Interviewer: Which surface of the target, the mitomycin resistance protein, does the binder cover?

Designer: A patch of short helices and loops, with basic side chains on one side and two tryptophans on the other. Every structure and outcome here is computed, so the verdicts reflect predicted interfaces rather than affinity measurements.

Interviewer: The target sequence is MPKSSTGTALWPAAKAATKAASAEDCQQLRQIPNVGPAMVKDFGLLGIRTPDDLVGADAFALYQRLCTLTMQRHDPCVLDTFMAAVDFMNGAAPRDWWRYTPQRKAQYPGI

The starting minibinder, 68 residues long, is GPPPYDEEEVRREMLAQLEAAGDADDEAFDIAFAIFVGGDGSDDPEARARYRRLKERVRAEWRRRRAA

Co-folded model of the target and the binder:
């Protein structure tokens, strides 16, 4: 076996789980900090297929659209998670989604 | 059918997130789990049982880490 070959296991694209450190390194939605399997499904409903689809997106508009498409009021923390994902894809460092809760409560107090 | 997620990946990521929060309570745990994993909406009773066992396992591990 060659000594210089990478030790990286071959992963199916659906199973690539390592979180990206920056937007530039992010090739799959699942690699975005805070994004789990449920959110990838929600992004699919919204027509968001790749991380680049979030660049310049409006997190509140995404949240409102999700509620409309699913005919339900989602927990407002879903918006916090969208804020974190959009912020990250626009170049911010990784941040846990609950760090966005104070901003969300200030900007959208009635949701 | 197989679950829509890798259970060990969910466990690891949820525990890391909850430990980083520092002061999450059981309500915060329920919200975070639902946001990350989704709800227990499967029609398959075995899938529902697996979901509940995973959630209970993660909650118990989180509580132990908080108490330590």
């Amino acid at each position: 076996m060659p000594k210089s070959s990478t030790g990286t296991a071959l992963w199916p694209a659906a199973k690539a789980a390592t979180k990206a450190a920056s937007a530039e390194d992010c090739q799959q939605l699942r690699q975005i900090p805070n994004v789990g399997p449920a959110m990838v499904k929600d992004f699919g409903l919204l027509g968001i297929r790749t991380p680049d689809d979030l660049v310049g997106a409006d997190a509140f508009a995404l949240y409102q659209r999700l509620c409309t498409l699913t005919m339900q009021r989602h927990d407002p923390c879903v918006l916090d998670t969208f804020m974190a994902a959009v912020d990250f894809m626009n170049g911010a460092a990784p941040r846990d989604w609950w760090r966005y809760t104070p901003q969300r409560k200030a900007q959208y107090p009635g949701i | 059918g197989p679950p829509p997620y890798d259970e060990e990946e969910v466990r690891r990521e949820m525990l890391a997130q909850l430990e980083a929060a520092g002061d999450a309570d059981d309500e915060a745990f329920d919200i975070a789990f639902a946001i990350f994993v989704g709800g227990d909406g499967s029609d398959d009773p075995e899938a529902r049982a697996r979901y509940r066992r995973l959630k209970e396992r993660v909650r118990a591990e989180w509580r132990r880490r908080r108490a330590a």

The first round is F36N, in the binder's second helix. What does the phenylalanine touch?

Designer: It rests against target R30, V35, G36 and P37, and its backbone hydrogen-bonds to that of target A38. Asparagine is predicted to weaken binding greatly. No reliable placement emerges, probably because a small amide cannot replace the ring's broad surface.

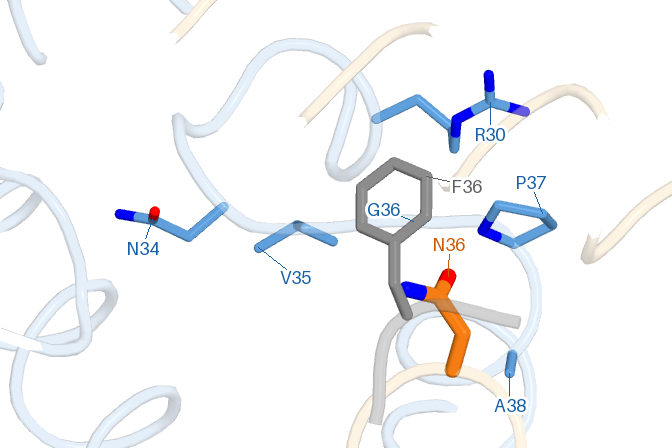
F36N beside target R30 and N34 through A38, with the old side chain gray, the new orange and target residues blue. Dashes in these pictures mark polar contacts in a single prediction; the text counts only contacts that most of the models share.

Interviewer: What about Q17R/F36H?

Designer: Q17, in the binder's first helix, lies against target W98, while F36 covers the target loop leading into P37. The pair comes out far behind in the prediction, with no dependable pose. Histidine may be too polar here, but arginine could share the blame.

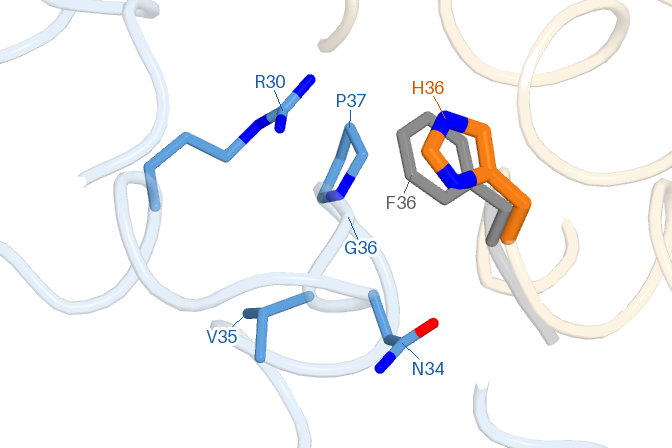
F36H, overlaid on the earlier pose, with target R30 and N34 through P37.

Interviewer: And Y5F/E13D?

Designer: Y5, in the binder's opening loop, touches target P37, and first-helix E13 forms salt bridges with target K19 and R30. This is a much poorer predicted binder, with no settled position. Aspartate may not reach both partners, though the lost tyrosine hydroxyl could also matter.

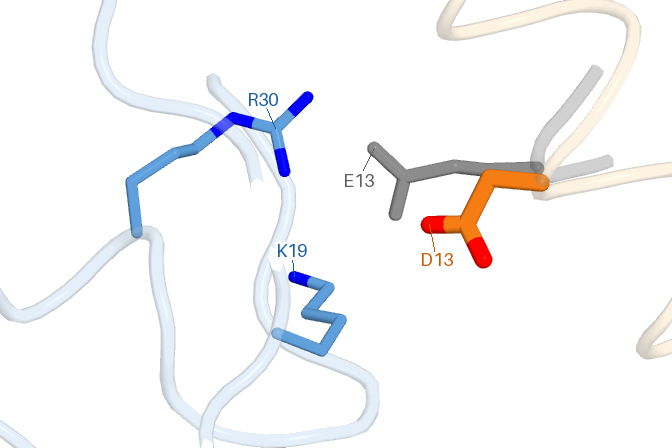
E13D, overlaid on the earlier pose, with target K19 and R30.

Interviewer: Next is V37E.

Designer: This second-helix valine only grazes target A38. By the model, the variant is far less likely to bind, and it cannot be placed confidently. So faint a contact doesn't explain that.

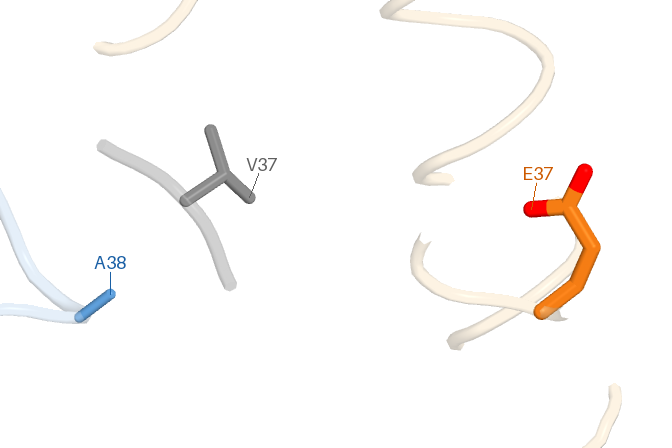
V37E, overlaid on the earlier pose, with target A38.

Interviewer: How does A34D fare, on the same helix?

Designer: The alanine also just brushes target A38. Aspartate comes out ahead in the prediction and becomes the current lead. It makes the same marginal contact, so the reason is unclear.

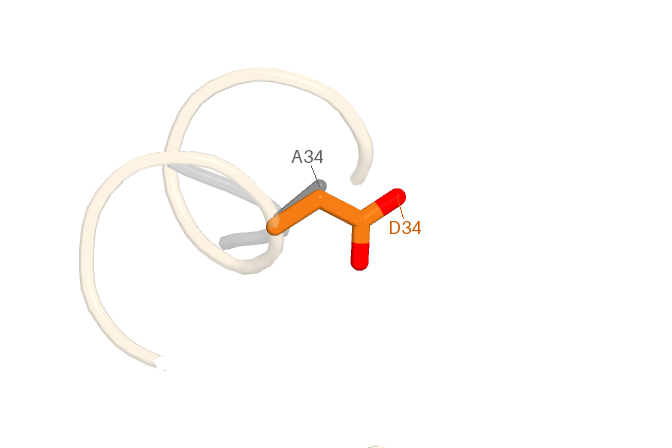
A34D, with no target residue close enough to draw.

Interviewer: With D34 in place, what does E9W do?

Designer: E9, in the binder's first helix, pairs with target R30. Tryptophan underperforms badly in silico, leaving no trustworthy pose. Likely it gives up a useful charge pair and adds awkward bulk.

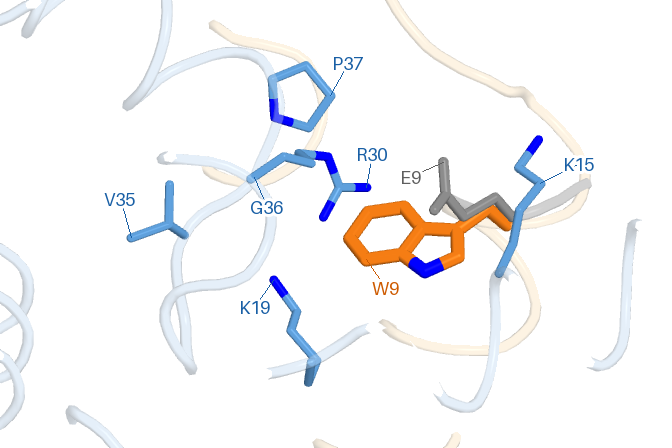
E9W, overlaid on the earlier pose, with target K15, K19, R30, V35, G36 and P37.

Interviewer: Then Q17L/F36M?

Designer: In the current lead, Q17 hydrogen-bonds to target W97 and touches W98, while F36 spans target N34 through P37. Together the substitutions are predicted to weaken binding sharply, and the placement is uncertain. Leucine's side chain cannot hydrogen-bond and methionine lacks a flat ring, so either could be responsible.

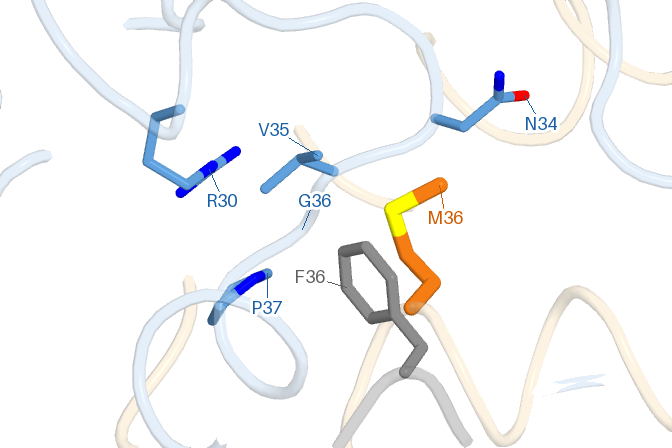
F36M with target R30 and N34 through P37.

Interviewer: What happens with E13L/F36S?

Designer: E13 bridges target K19 and R30, and F36 covers the neighboring target loop. The variant falls far behind in the prediction, without a credible pose. Losing both the charge and the ring plausibly hurts, in unknown proportions.

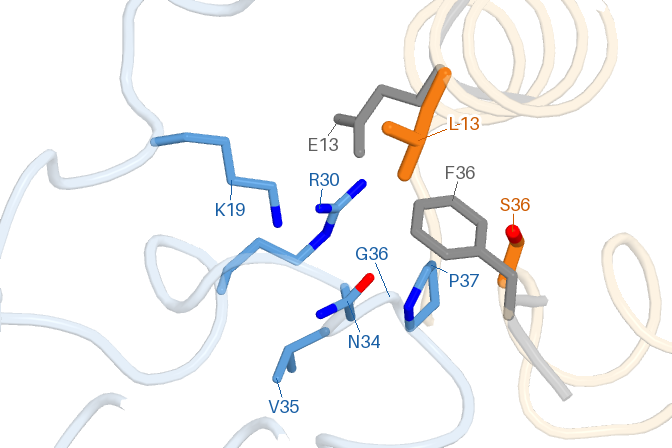
F36S and E13L, overlaid on the earlier pose, with target K19, R30 and N34 through P37.

Interviewer: And E13A/A21I?

Designer: E13 holds those same two salt bridges, and A21, in the binder's first helix, sits against target W98. The model finds binding much less likely and settles on no arrangement. Alanine cannot form the bridges, and isoleucine may crowd the tryptophan.

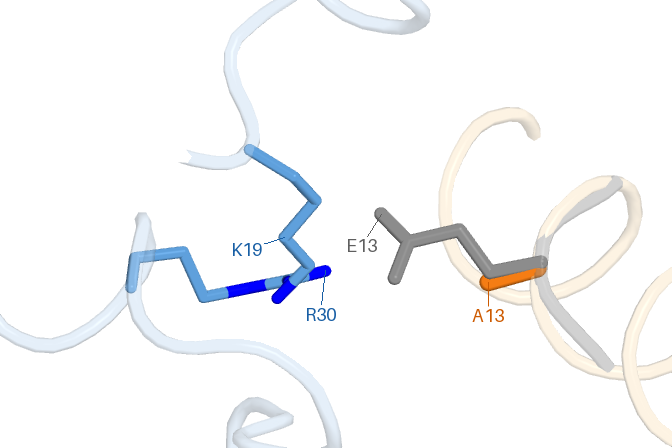
E13A, overlaid on the earlier pose, with target K19 and R30.

Interviewer: The next round is A32T.

Designer: This second-helix alanine hardly reaches target W97. Threonine gives a better predicted binder and is carried forward. It hydrogen-bonds to W97, while binder Q17 leaves both tryptophans to hydrogen-bond with target N34 and D96. Binder L18 meets target W98 as binder A20 loses it. The new bond, the rearrangement or both may account for the gain.

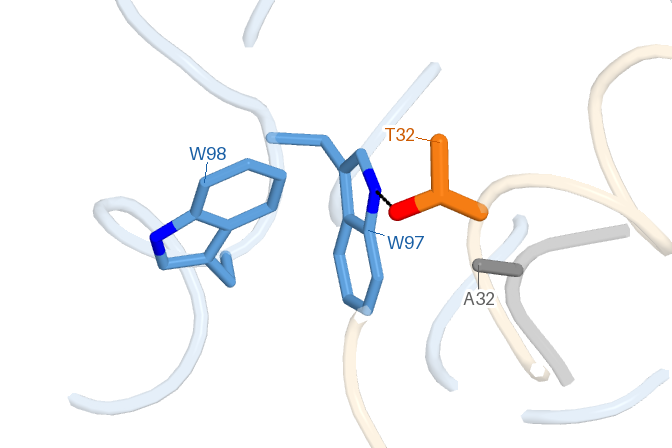
A32T with target W97 and W98.

Interviewer: What about D26E/T32F?

Designer: Both are in the second helix, where D26 has no consistent target partner and T32 has its bond to target W97. The pair outperforms the current lead in silico and replaces it. F32 lies against target W97 and W98, binder L18 loses W98, and E26 still has no regular partner. Aromatic packing is a plausible reason, though neither substitution is tested alone.

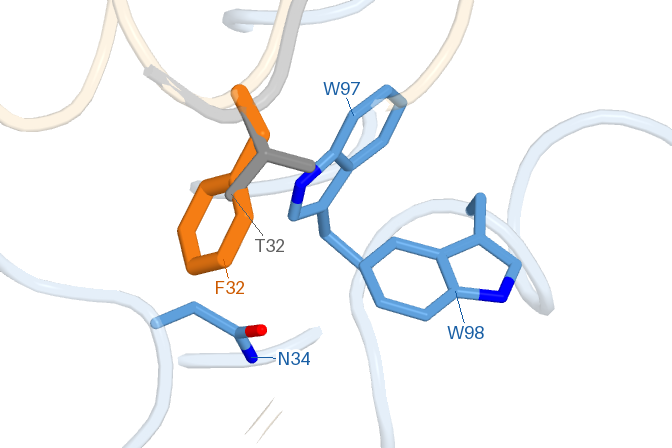
T32F with target N34, W97 and W98.

Interviewer: From there, A21W/I31K?

Designer: A21 touches target W98, and second-helix I31 rests on target C77 and W97. Predicted binding weakens greatly. W21 reaches both tryptophans and K31 forms a salt bridge with target D75, but the binder shifts. Its Q17 loses target D96, its F32 loses W98, and its F36 loses R30. The new contacts apparently don't repay the disrupted fit.

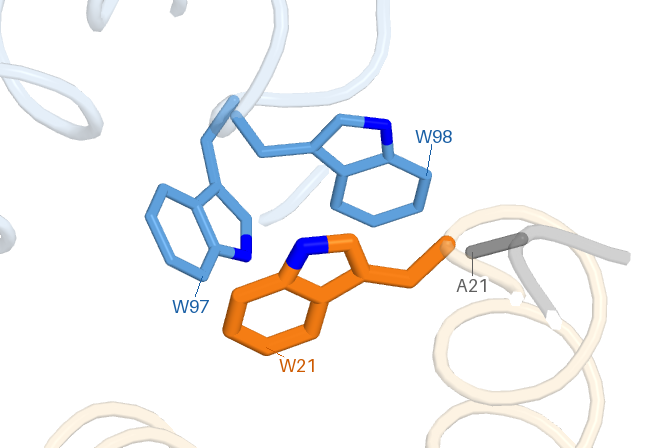
A21W with target W97 and W98, the old binder overlaid on the new pose.

Interviewer: How about Q17F/I31A?

Designer: Q17 hydrogen-bonds to target N34 and D96, and I31 covers target C77 and W97. The result is a far poorer predicted binder with no reliable placement. Lost hydrogen bonds, lost nonpolar surface or both could explain it.

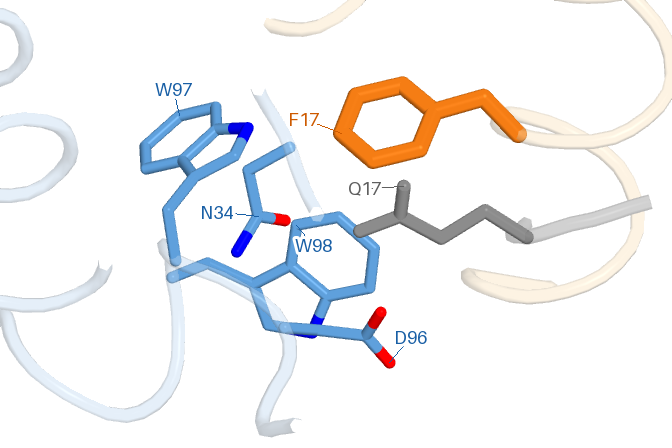
Q17F with target N34, D96, W97 and W98.

Interviewer: And A21V alone?

Designer: Alanine's methyl group meets target W98. Valine underperforms heavily in silico. It still touches W98, but the pose moves, binder Q17 loses both hydrogen bonds, and binder F36 leaves target R30. There seems to be little room here, which also fits the isoleucine and tryptophan variants.

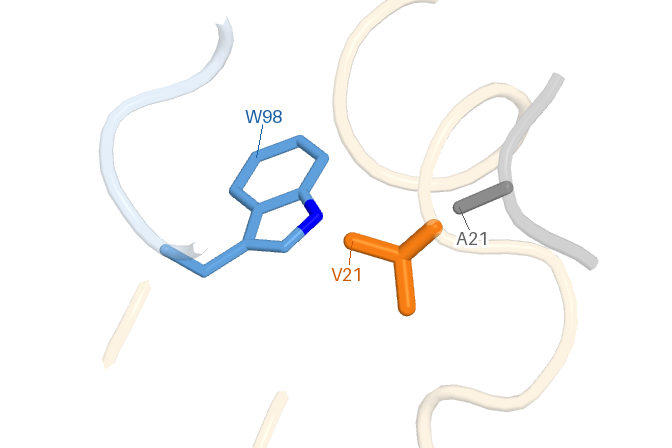
A21V with target W98, the old binder overlaid on the new pose.

Interviewer: What does I31V do?

Designer: The isoleucine contacts target C77 and W97. Valine comes out about level in the prediction, so the current lead keeps I31. Both contacts persist, suggesting that the extra carbon is dispensable.

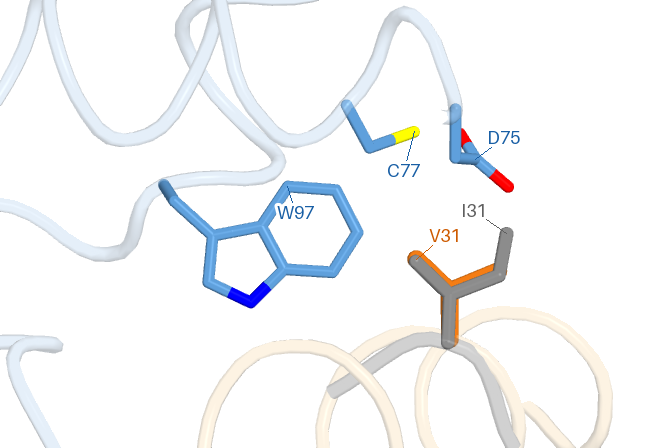
I31V with target D75, C77 and W97.

Interviewer: Then F36T?

Designer: F36 lies across target R30 and N34 through P37, with its backbone bond to target A38. By the model, threonine makes binding far less likely. It keeps that bond and touches target M39, and binder V37 adds a backbone bond to A38. The ring's contacts vanish, however, and probably matter more.

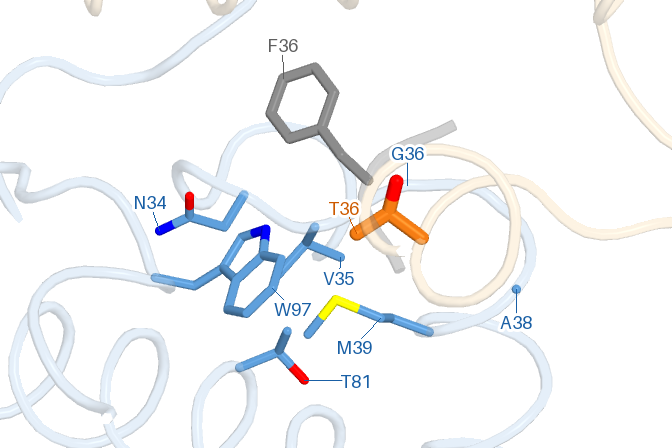
F36T with target N34, V35, G36, A38, M39, T81 and W97.

Interviewer: And I35V?

Designer: This second-helix isoleucine leans on target W97. Valine is predicted to weaken binding, though less severely than the other setbacks. It touches target T81 instead, and binder F36 loses target R30. The shorter side chain presumably cannot reach the tryptophan.

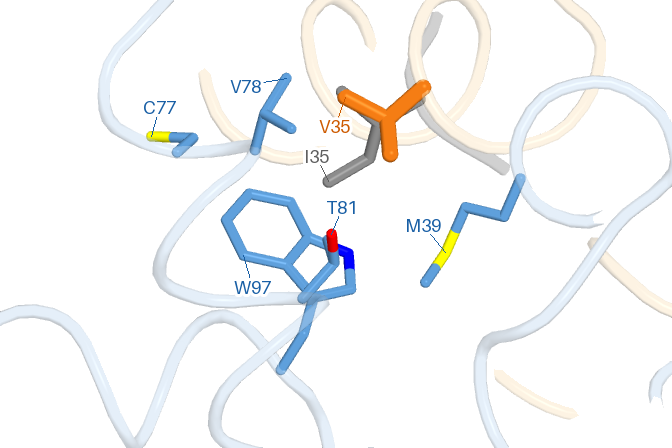
I35V with target M39, C77, V78, T81 and W97.

Interviewer: Which design is best overall?

Designer: The one carrying D26E/A32F/A34D, which comes out far ahead of the start in the prediction and has a confidently modelled interface.

Its sequence is GPPPYDEEEVRREMLAQLEAAGDADEEAFDIFFDIFVGGDGSDDPEARARYRRLKERVRAEWRRRRAA

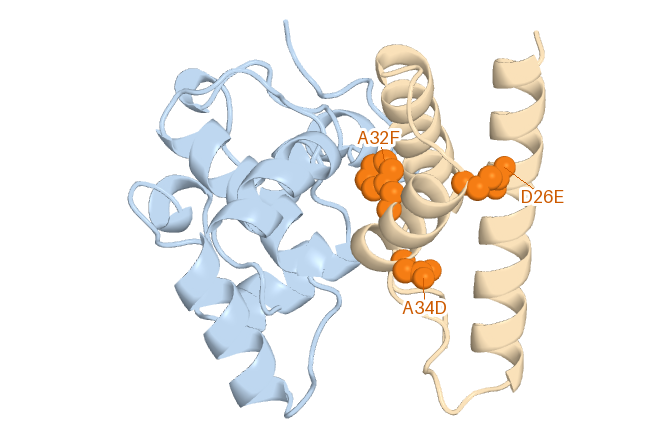
The final complex, target pale blue and binder pale orange, with side chains changed from the start as orange spheres.

Interviewer: So what does this target want from a binder?

Designer: The predictions favor phenylalanine at binder position 36, over the target loop ending at P37. Around the target's tryptophans, they favor nonpolar binder residues: phenylalanine at 32, isoleucine at 35, isoleucine or valine at 31, and a small alanine at 21.

They also favor binder E9 and E13 facing the target's basic patch at K19 and R30, and binder Q17 bonding to target N34 and D96, although E13 and Q17 change only in pairs. Binder D34 is preferred to alanine for reasons the contacts don't reveal.

The substitutions to avoid, by the model, are those that remove the ring at binder position 36, enlarge 21, shorten 35, strip those acidic charges or put glutamate at 37.